Variants of a helical minibinder against a DUF1893 protein

An arginine sat in a long loop of the target, next to a stretch of backbone and several nonpolar side chains. It belonged to the binding site on a DUF1893 domain-containing protein from Candidatus Faecousia sp., which a 63-residue minibinder met with two helices. Each variant of this binder was compared with the parent sequence, meaning the best design up to that point. Every gain, loss and tie described here was estimated by computation, as was every structure, and none was measured.

The target sequence was: MNPRKNDFERAVSLLHRDGYTCVLCDRDRVLTSREHGLTPLIRLLDTNESLQDMAAADHLIGRAAALLLLAAGVKAVYGEVMSEEAHRLLSDAGLCVEYGTLVPEILNRAGTAPCPMEQAAAAVTDPAEVLPVLRKAMQELQKQ

The starting binder was: SAELARRHREAEEVIDVLQHIITSLEQQGKRNPGKAAPSLRMARSLLADQQRELAEVKRRRRQ

Co-folded model of the target and the binder:
Amino acid sequence: MNPRKNDFERAVSLLHRDGYTCVLCDRDRVLTSREHGLTPLIRLLDTNESLQDMAAADHLIGRAAALLLLAAGVKAVYGEVMSEEAHRLLSDAGLCVEYGTLVPEILNRAGTAPCPMEQAAAAVTDPAEVLPVLRKAMQELQKQ
Amino acid sequence: SAELARRHREAEEVIDVLQHIITSLEQQGKRNPGKAAPSLRMARSLLADQQRELAEVKRRRRQ
């Protein structure tokens, strides 16, 4: 049995209905969220809940999300919109990676500059170091 | 009610994500125009659904 294929198909299917923005599946669990941005991934990693070997589907996957998913040990990823760098990063790490549309980068909501969380992730190369950087960046944006 | 307030917040969050996707696809999908069209159609359809949900929740909260 290949649980990543079944889990992957379930996660993608759920992403496309009921307004979910982020879905992770393994053999036993279905984790869903309707929150924006990196909030669900950061929350799950902060709880030390194991996401190892899960399949993940999300509407927007850039470098920041890719590093979090790598740190989590996820093995299959779908992004409805995925940046070119996120695709390379996940593929080079050996994950099963699919996307709806590949884009050069993840922009802010106005489309005028890179997303602030992408800017925060730009200097991080080691997935093990990404969570504290992104948590701090997210907290600072919420204070504004 | 607490359930209506939660549905209100969730619909707003999902609308924000879908608008972000649409903006990205409209500005950056030109490099791959045929490939962006299915994602754009899906995002617009989901956006319309969530806008109807938000309108219904707002209507019920006024009652």

Ser24Asn, in the binder's first helix, was far superior by the score. The serine had only grazed target Val81 and Val103, whereas the asparagine lay against target Leu107 and hydrogen-bonded to its backbone. Binder Thr23 also gained a hydrogen bond to the backbone of target Arg109, while binder Gln27 met target Leu107 and binder Val14 met target Thr21. The longer amide probably reached backbone that serine could not, settling the helix against the loop. This variant became the parent sequence.

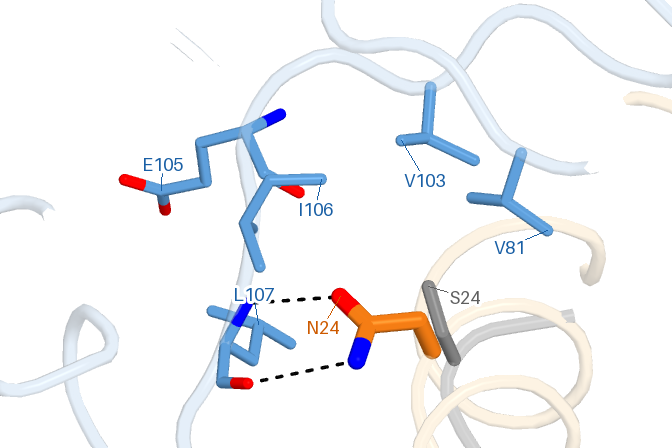
Ser24Asn, with the old side chain in gray, the new one in orange, and target Val81, Val103, Glu105, Ile106 and Leu107 in blue. Here and below, any dashes link polar atoms that lie close in one sampled model; the discussion ignores those that don't recur across predictions.

Next door, Leu25Phe was far inferior by the score and was dropped. Both side chains rested on target Val81 and Thr101, but with the ring present, binder Ser39 lost its hydrogen bond to target Thr101 and binder Met42 lost touch with target His59. Binder Thr23 did gain packing against target Arg109. The ring may have been too bulky for this strand surface, disturbing the second helix.

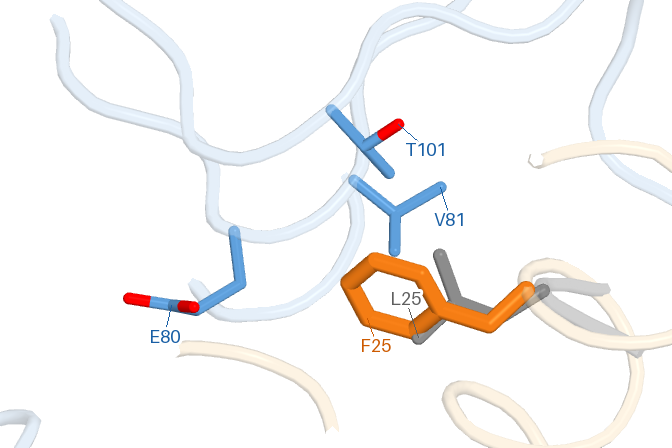
Leu25Phe beside target Glu80, Val81 and Thr101.

Val17Leu, also in the first helix, proved inferior by the score. Valine had fitted against target Thr21, His36 and His59, and leucine exchanged His36 for Leu60. Binder Glu13 lost packing and a hydrogen bond with target His36, and binder Val14 parted from target Thr21. The compact, branched valine seemed to suit this space better, and it stayed.

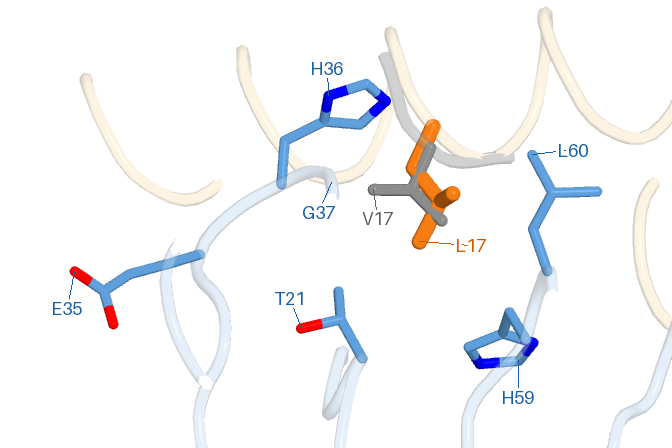
Val17Leu among target Thr21, His36, His59 and Leu60.

Glu13Ala in the first helix came together with Met42Arg in the second, and by the score the pair was superior. Alanine kept the packing against target Glu35 and His36 but gave up the glutamate's hydrogen bonds to His36. Methionine had touched target His16, His59 and Glu80. Arginine left His59, kept touching His16 while adding a hydrogen bond to it, and formed a salt bridge with Glu80. Binder Leu46 also reached target His16. Placing a positive charge near the target's glutamate was a plausible benefit, but neither mutation was tested alone. Both entered the parent sequence.

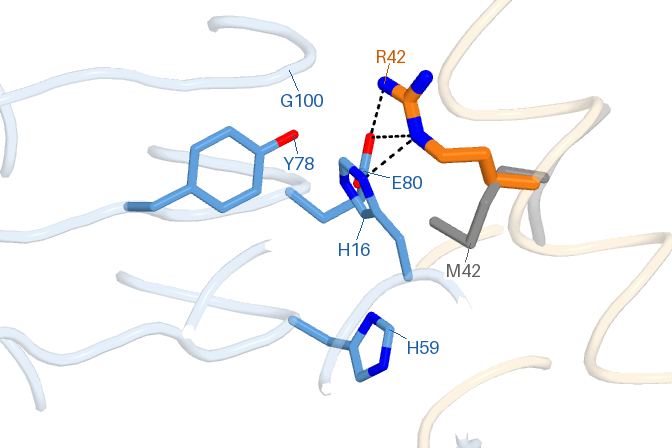
Met42Arg with target His16, His59, Tyr78 and Glu80.

Gln28Ser, late in the first helix, was about level by the score and was not kept. Glutamine had lain along target Val103, Pro104, Glu105 and Leu107, with a hydrogen bond to the Glu105 backbone. Serine merely brushed target Thr101, Leu102 and Val103. The glutamine's contacts apparently brought little net benefit.

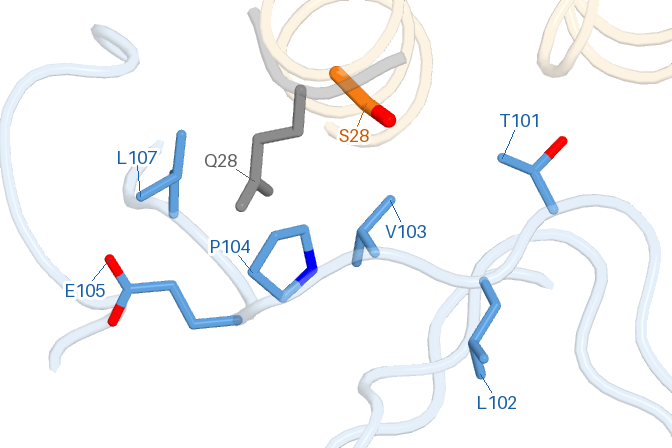
Gln28Ser near target Val103, Pro104, Glu105 and Leu107.

At the same position, Gln28Phe was superior by the score. The ring gave up the glutamine's backbone hydrogen bond and lay across target Thr101, Val103 and Pro104. Since the two polar residues had been equivalent, covering this largely nonpolar patch with a hydrophobic side chain was the likely advantage. Phe28 was carried forward in the parent sequence.

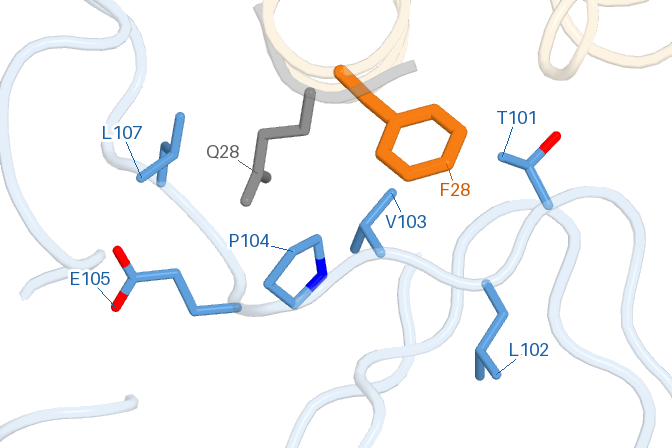
Gln28Phe with target Thr101, Val103, Pro104 and Glu105.

Leu18Gln, in the first helix, left the score essentially unchanged. Leucine had hardly reached target His59, and glutamine made a hydrogen bond to it. However, binder Val14 lost contact with target Thr21, as did binder Leu46 with target His16. The changes may have cancelled, and leucine was retained.

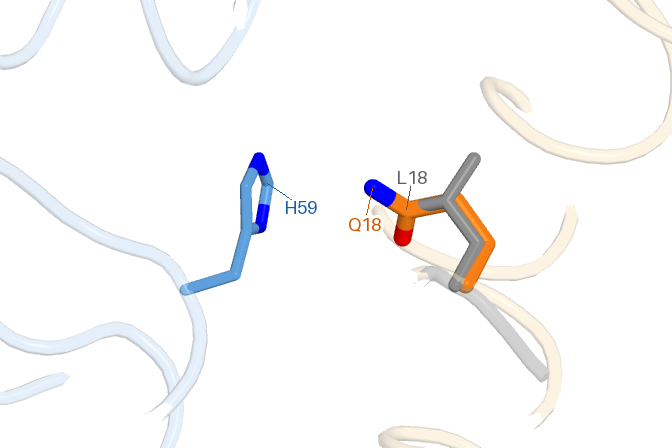
Leu18Gln beside target His59.

The first-helix pair Ile21Ala and Asn24Gln was comparable to the parent sequence by the score. Isoleucine had touched target His59, Leu60 and Val81, of which alanine kept only Leu60. Glutamine preserved the asparagine's packing and backbone hydrogen bond at target Leu107, and extended to Val81 and Ile106. Elsewhere, binder Val14 met target Gly19, binder Leu18 met target His59, and binder His20 hydrogen-bonded to target Arg109, while binder Gln27 left target Leu107. The longer amide may have made up for the smaller neighbor. Neither mutation was adopted.

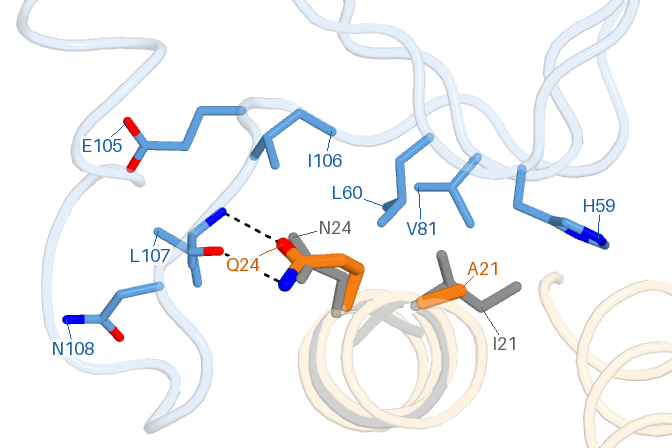
Ile21Ala and Asn24Gln with target His59, Leu60, Val81, Ile106 and Leu107.

In the second helix, Gln50Met was neutral by the score and was set aside. Glutamine had only skimmed target Gly19, and methionine found no lasting partner, as might be expected at the edge of an interface. A salt bridge appeared between binder Glu10 and target Arg34 without evident benefit.

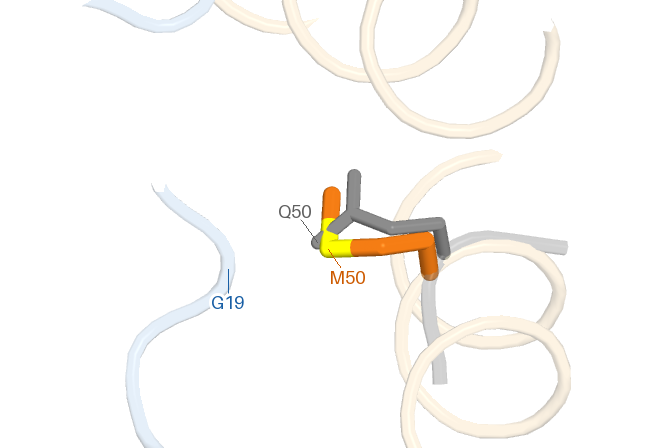
Gln50Met near target Gly19.

Back in the first helix, Asp16Gln made no real difference to the score. The aspartate's salt bridge with target Arg109 gave way to packing against that arginine and target His36. Water competes strongly for surface charges, which could explain the even trade. The parent sequence kept its aspartate.

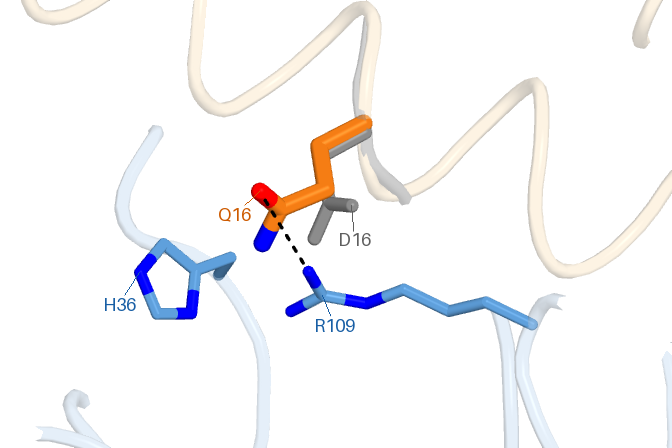
Asp16Gln with target His36 and Arg109.

Ile21Ala was then paired with Ser39Thr in the second helix, and the variant was on a par with the parent sequence by the score. Alanine again held only target Leu60, and binder Val14 and Leu18 again picked up target Gly19 and His59, respectively. Serine had hydrogen-bonded to target Glu80 and Thr101. Threonine bonded to Thr101 and the backbone of target Gly100, and rested against all three. Neighbors may have compensated for the missing isoleucine, although Ile21Ala was never tested alone. The pair was not kept.

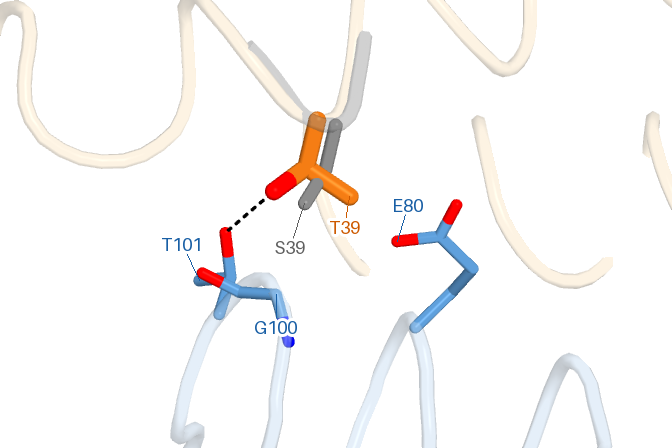
Ser39Thr beside target Glu80, Gly100 and Thr101.

Val14Tyr, in the first helix, was inferior by the score and was discarded. Valine had sat against target Thr21 and Arg34, while tyrosine kept Thr21 but left Arg34 for Gly19 and His59. Binder Ala13 lost target Glu35 and binder Leu46 lost target His16, though binder Arg42 added packing against target Glu80. The large ring probably fitted poorly and shifted the surrounding contacts.

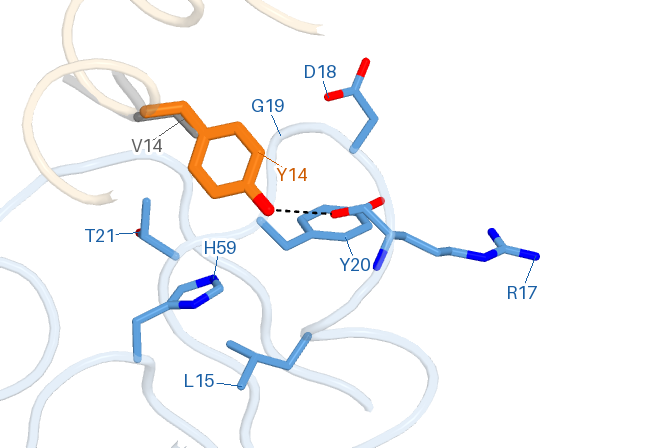
Val14Tyr among target Gly19, Thr21 and His59.

By the score, His20Trp in the same helix was roughly equal to the parent sequence. Like histidine, tryptophan lay against target Leu60 and Arg109 and hydrogen-bonded to the Leu107 backbone. It also reached target Cys115, and binder Glu10 formed a salt bridge with target Arg34. Either ring, each bearing an NH group, seemed able to fill the role, so histidine remained.

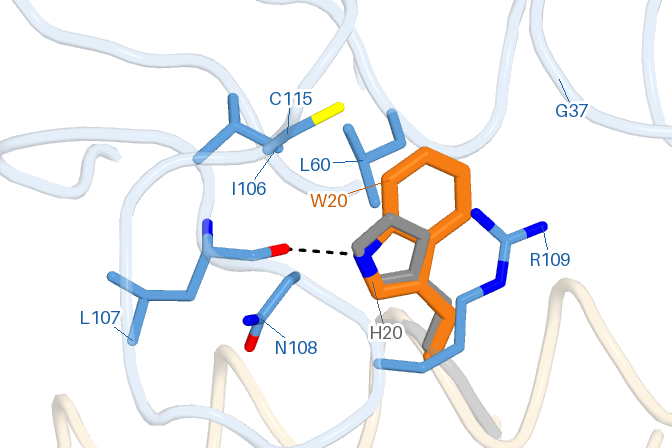
His20Trp with target Leu60, Leu107, Arg109 and Cys115.

Gln50Ile, in the second helix, came out about even by the score. Like glutamine, isoleucine only grazed the target, here at Gly19 and Arg34. Binder Leu46 moved from target His16 to Gly19, which binder Val14 also touched, and binder Ser39 gained a hydrogen bond to the backbone of target Thr101. The position again looked peripheral, and the mutation was left out.

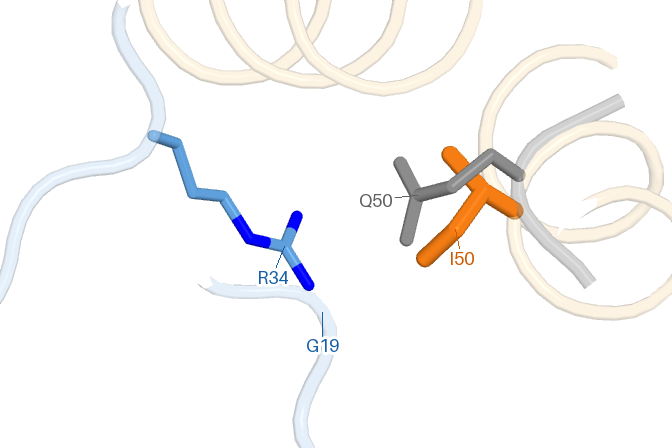
Gln50Ile near target Gly19 and Arg34.

Phe28Leu, in the first helix, was equivalent by the score. Of the ring's partners, target Thr101, Val103 and Pro104, leucine retained just Val103. This suggested that hydrophobic cover around that valine mattered more than aromatic character. Phenylalanine stayed in the parent sequence.

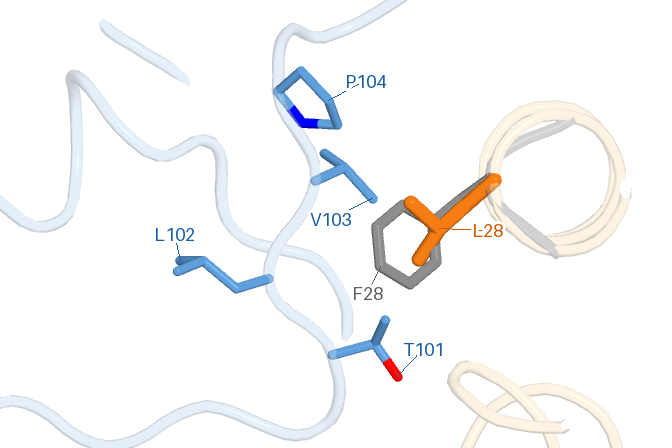
Phe28Leu with target Thr101, Leu102, Val103 and Pro104.

Ala36Ser, in the second helix, was neutral by the score and was not carried forward. Both side chains made only glancing contact with target Thr101, so the added hydroxyl apparently had little to do.

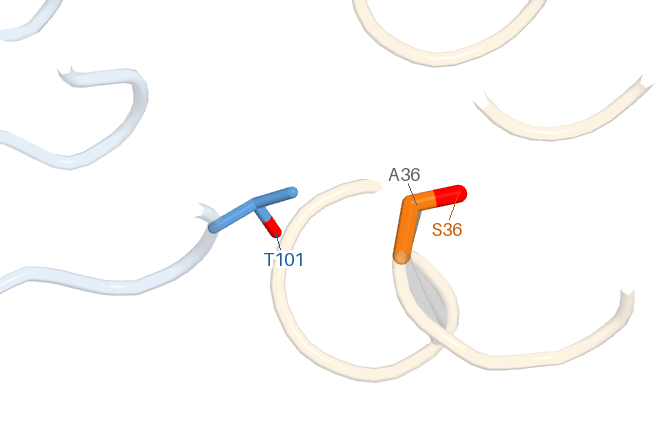
Ala36Ser beside target Thr101.

Val14Ser and Leu46Val, one in each helix, together about matched the parent sequence by the score. Serine traded target Thr21 and Arg34 for packing and a backbone hydrogen bond at Gly19, while the new valine, like leucine, touched target His16. Binder Gln50 met target Gly19, and binder Glu10 formed a salt bridge with target Arg34. Against that, binder Arg6 brought a like charge near the same arginine, and binder Arg42 lost its hydrogen bond to target His16. These effects may have balanced, and neither mutation was kept.

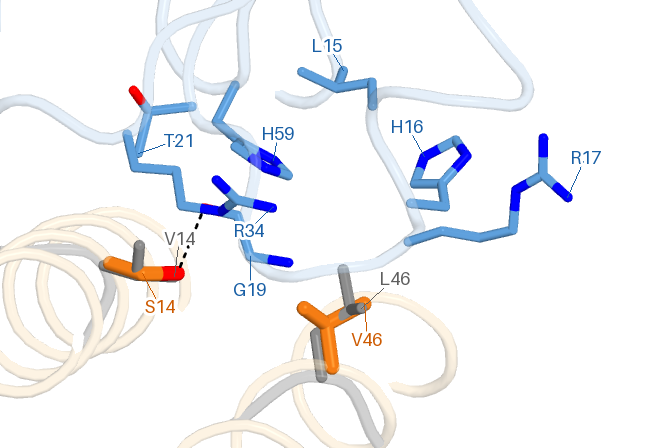
Val14Ser and Leu46Val with target His16, Gly19, Thr21 and Arg34.

The best design overall carried Glu13Ala, Ser24Asn, Gln28Phe and Met42Arg. It was far superior to the start by the score, and its interface was predicted with confidence.

Its sequence was: SAELARRHREAEAVIDVLQHIITNLEQFGKRNPGKAAPSLRRARSLLADQQRELAEVKRRRRQ

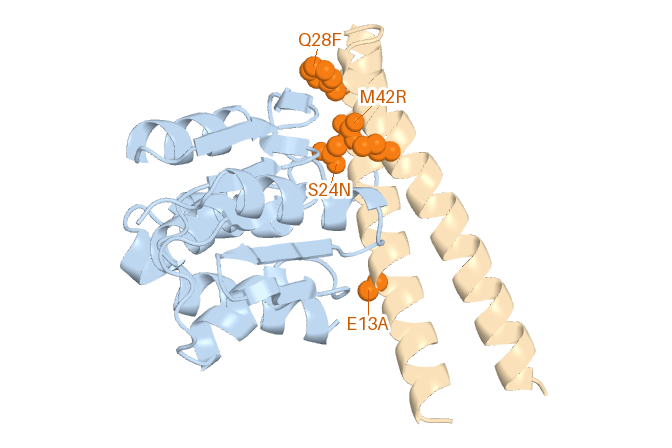
The whole final complex, with the target in pale blue, the binder in pale orange, and side chains that differ from the start as orange spheres.

Above all, the predictions favored an amide at binder position 24 that could hydrogen-bond to the backbone of target Leu107. Binder Thr23 and an NH-bearing ring at position 20 engaged the same loop. A hydrophobic residue at binder position 28, either phenylalanine or leucine, was preferred over target Val103. Arginine at binder position 42, facing target His16 and Glu80, was favored in combination with alanine at 13, while a small hydroxyl side chain at 39 kept a hydrogen bond to target Thr101.

Binder positions 16, 18, 36 and 50 accepted the replacements tried, and 21 and 46 accepted smaller residues within paired mutations. What the predictions disfavored was extra bulk where the first helix already fitted closely: tyrosine at 14, leucine at 17 and especially phenylalanine at 25. There they favored a small residue at 14, valine at 17 and leucine at 25.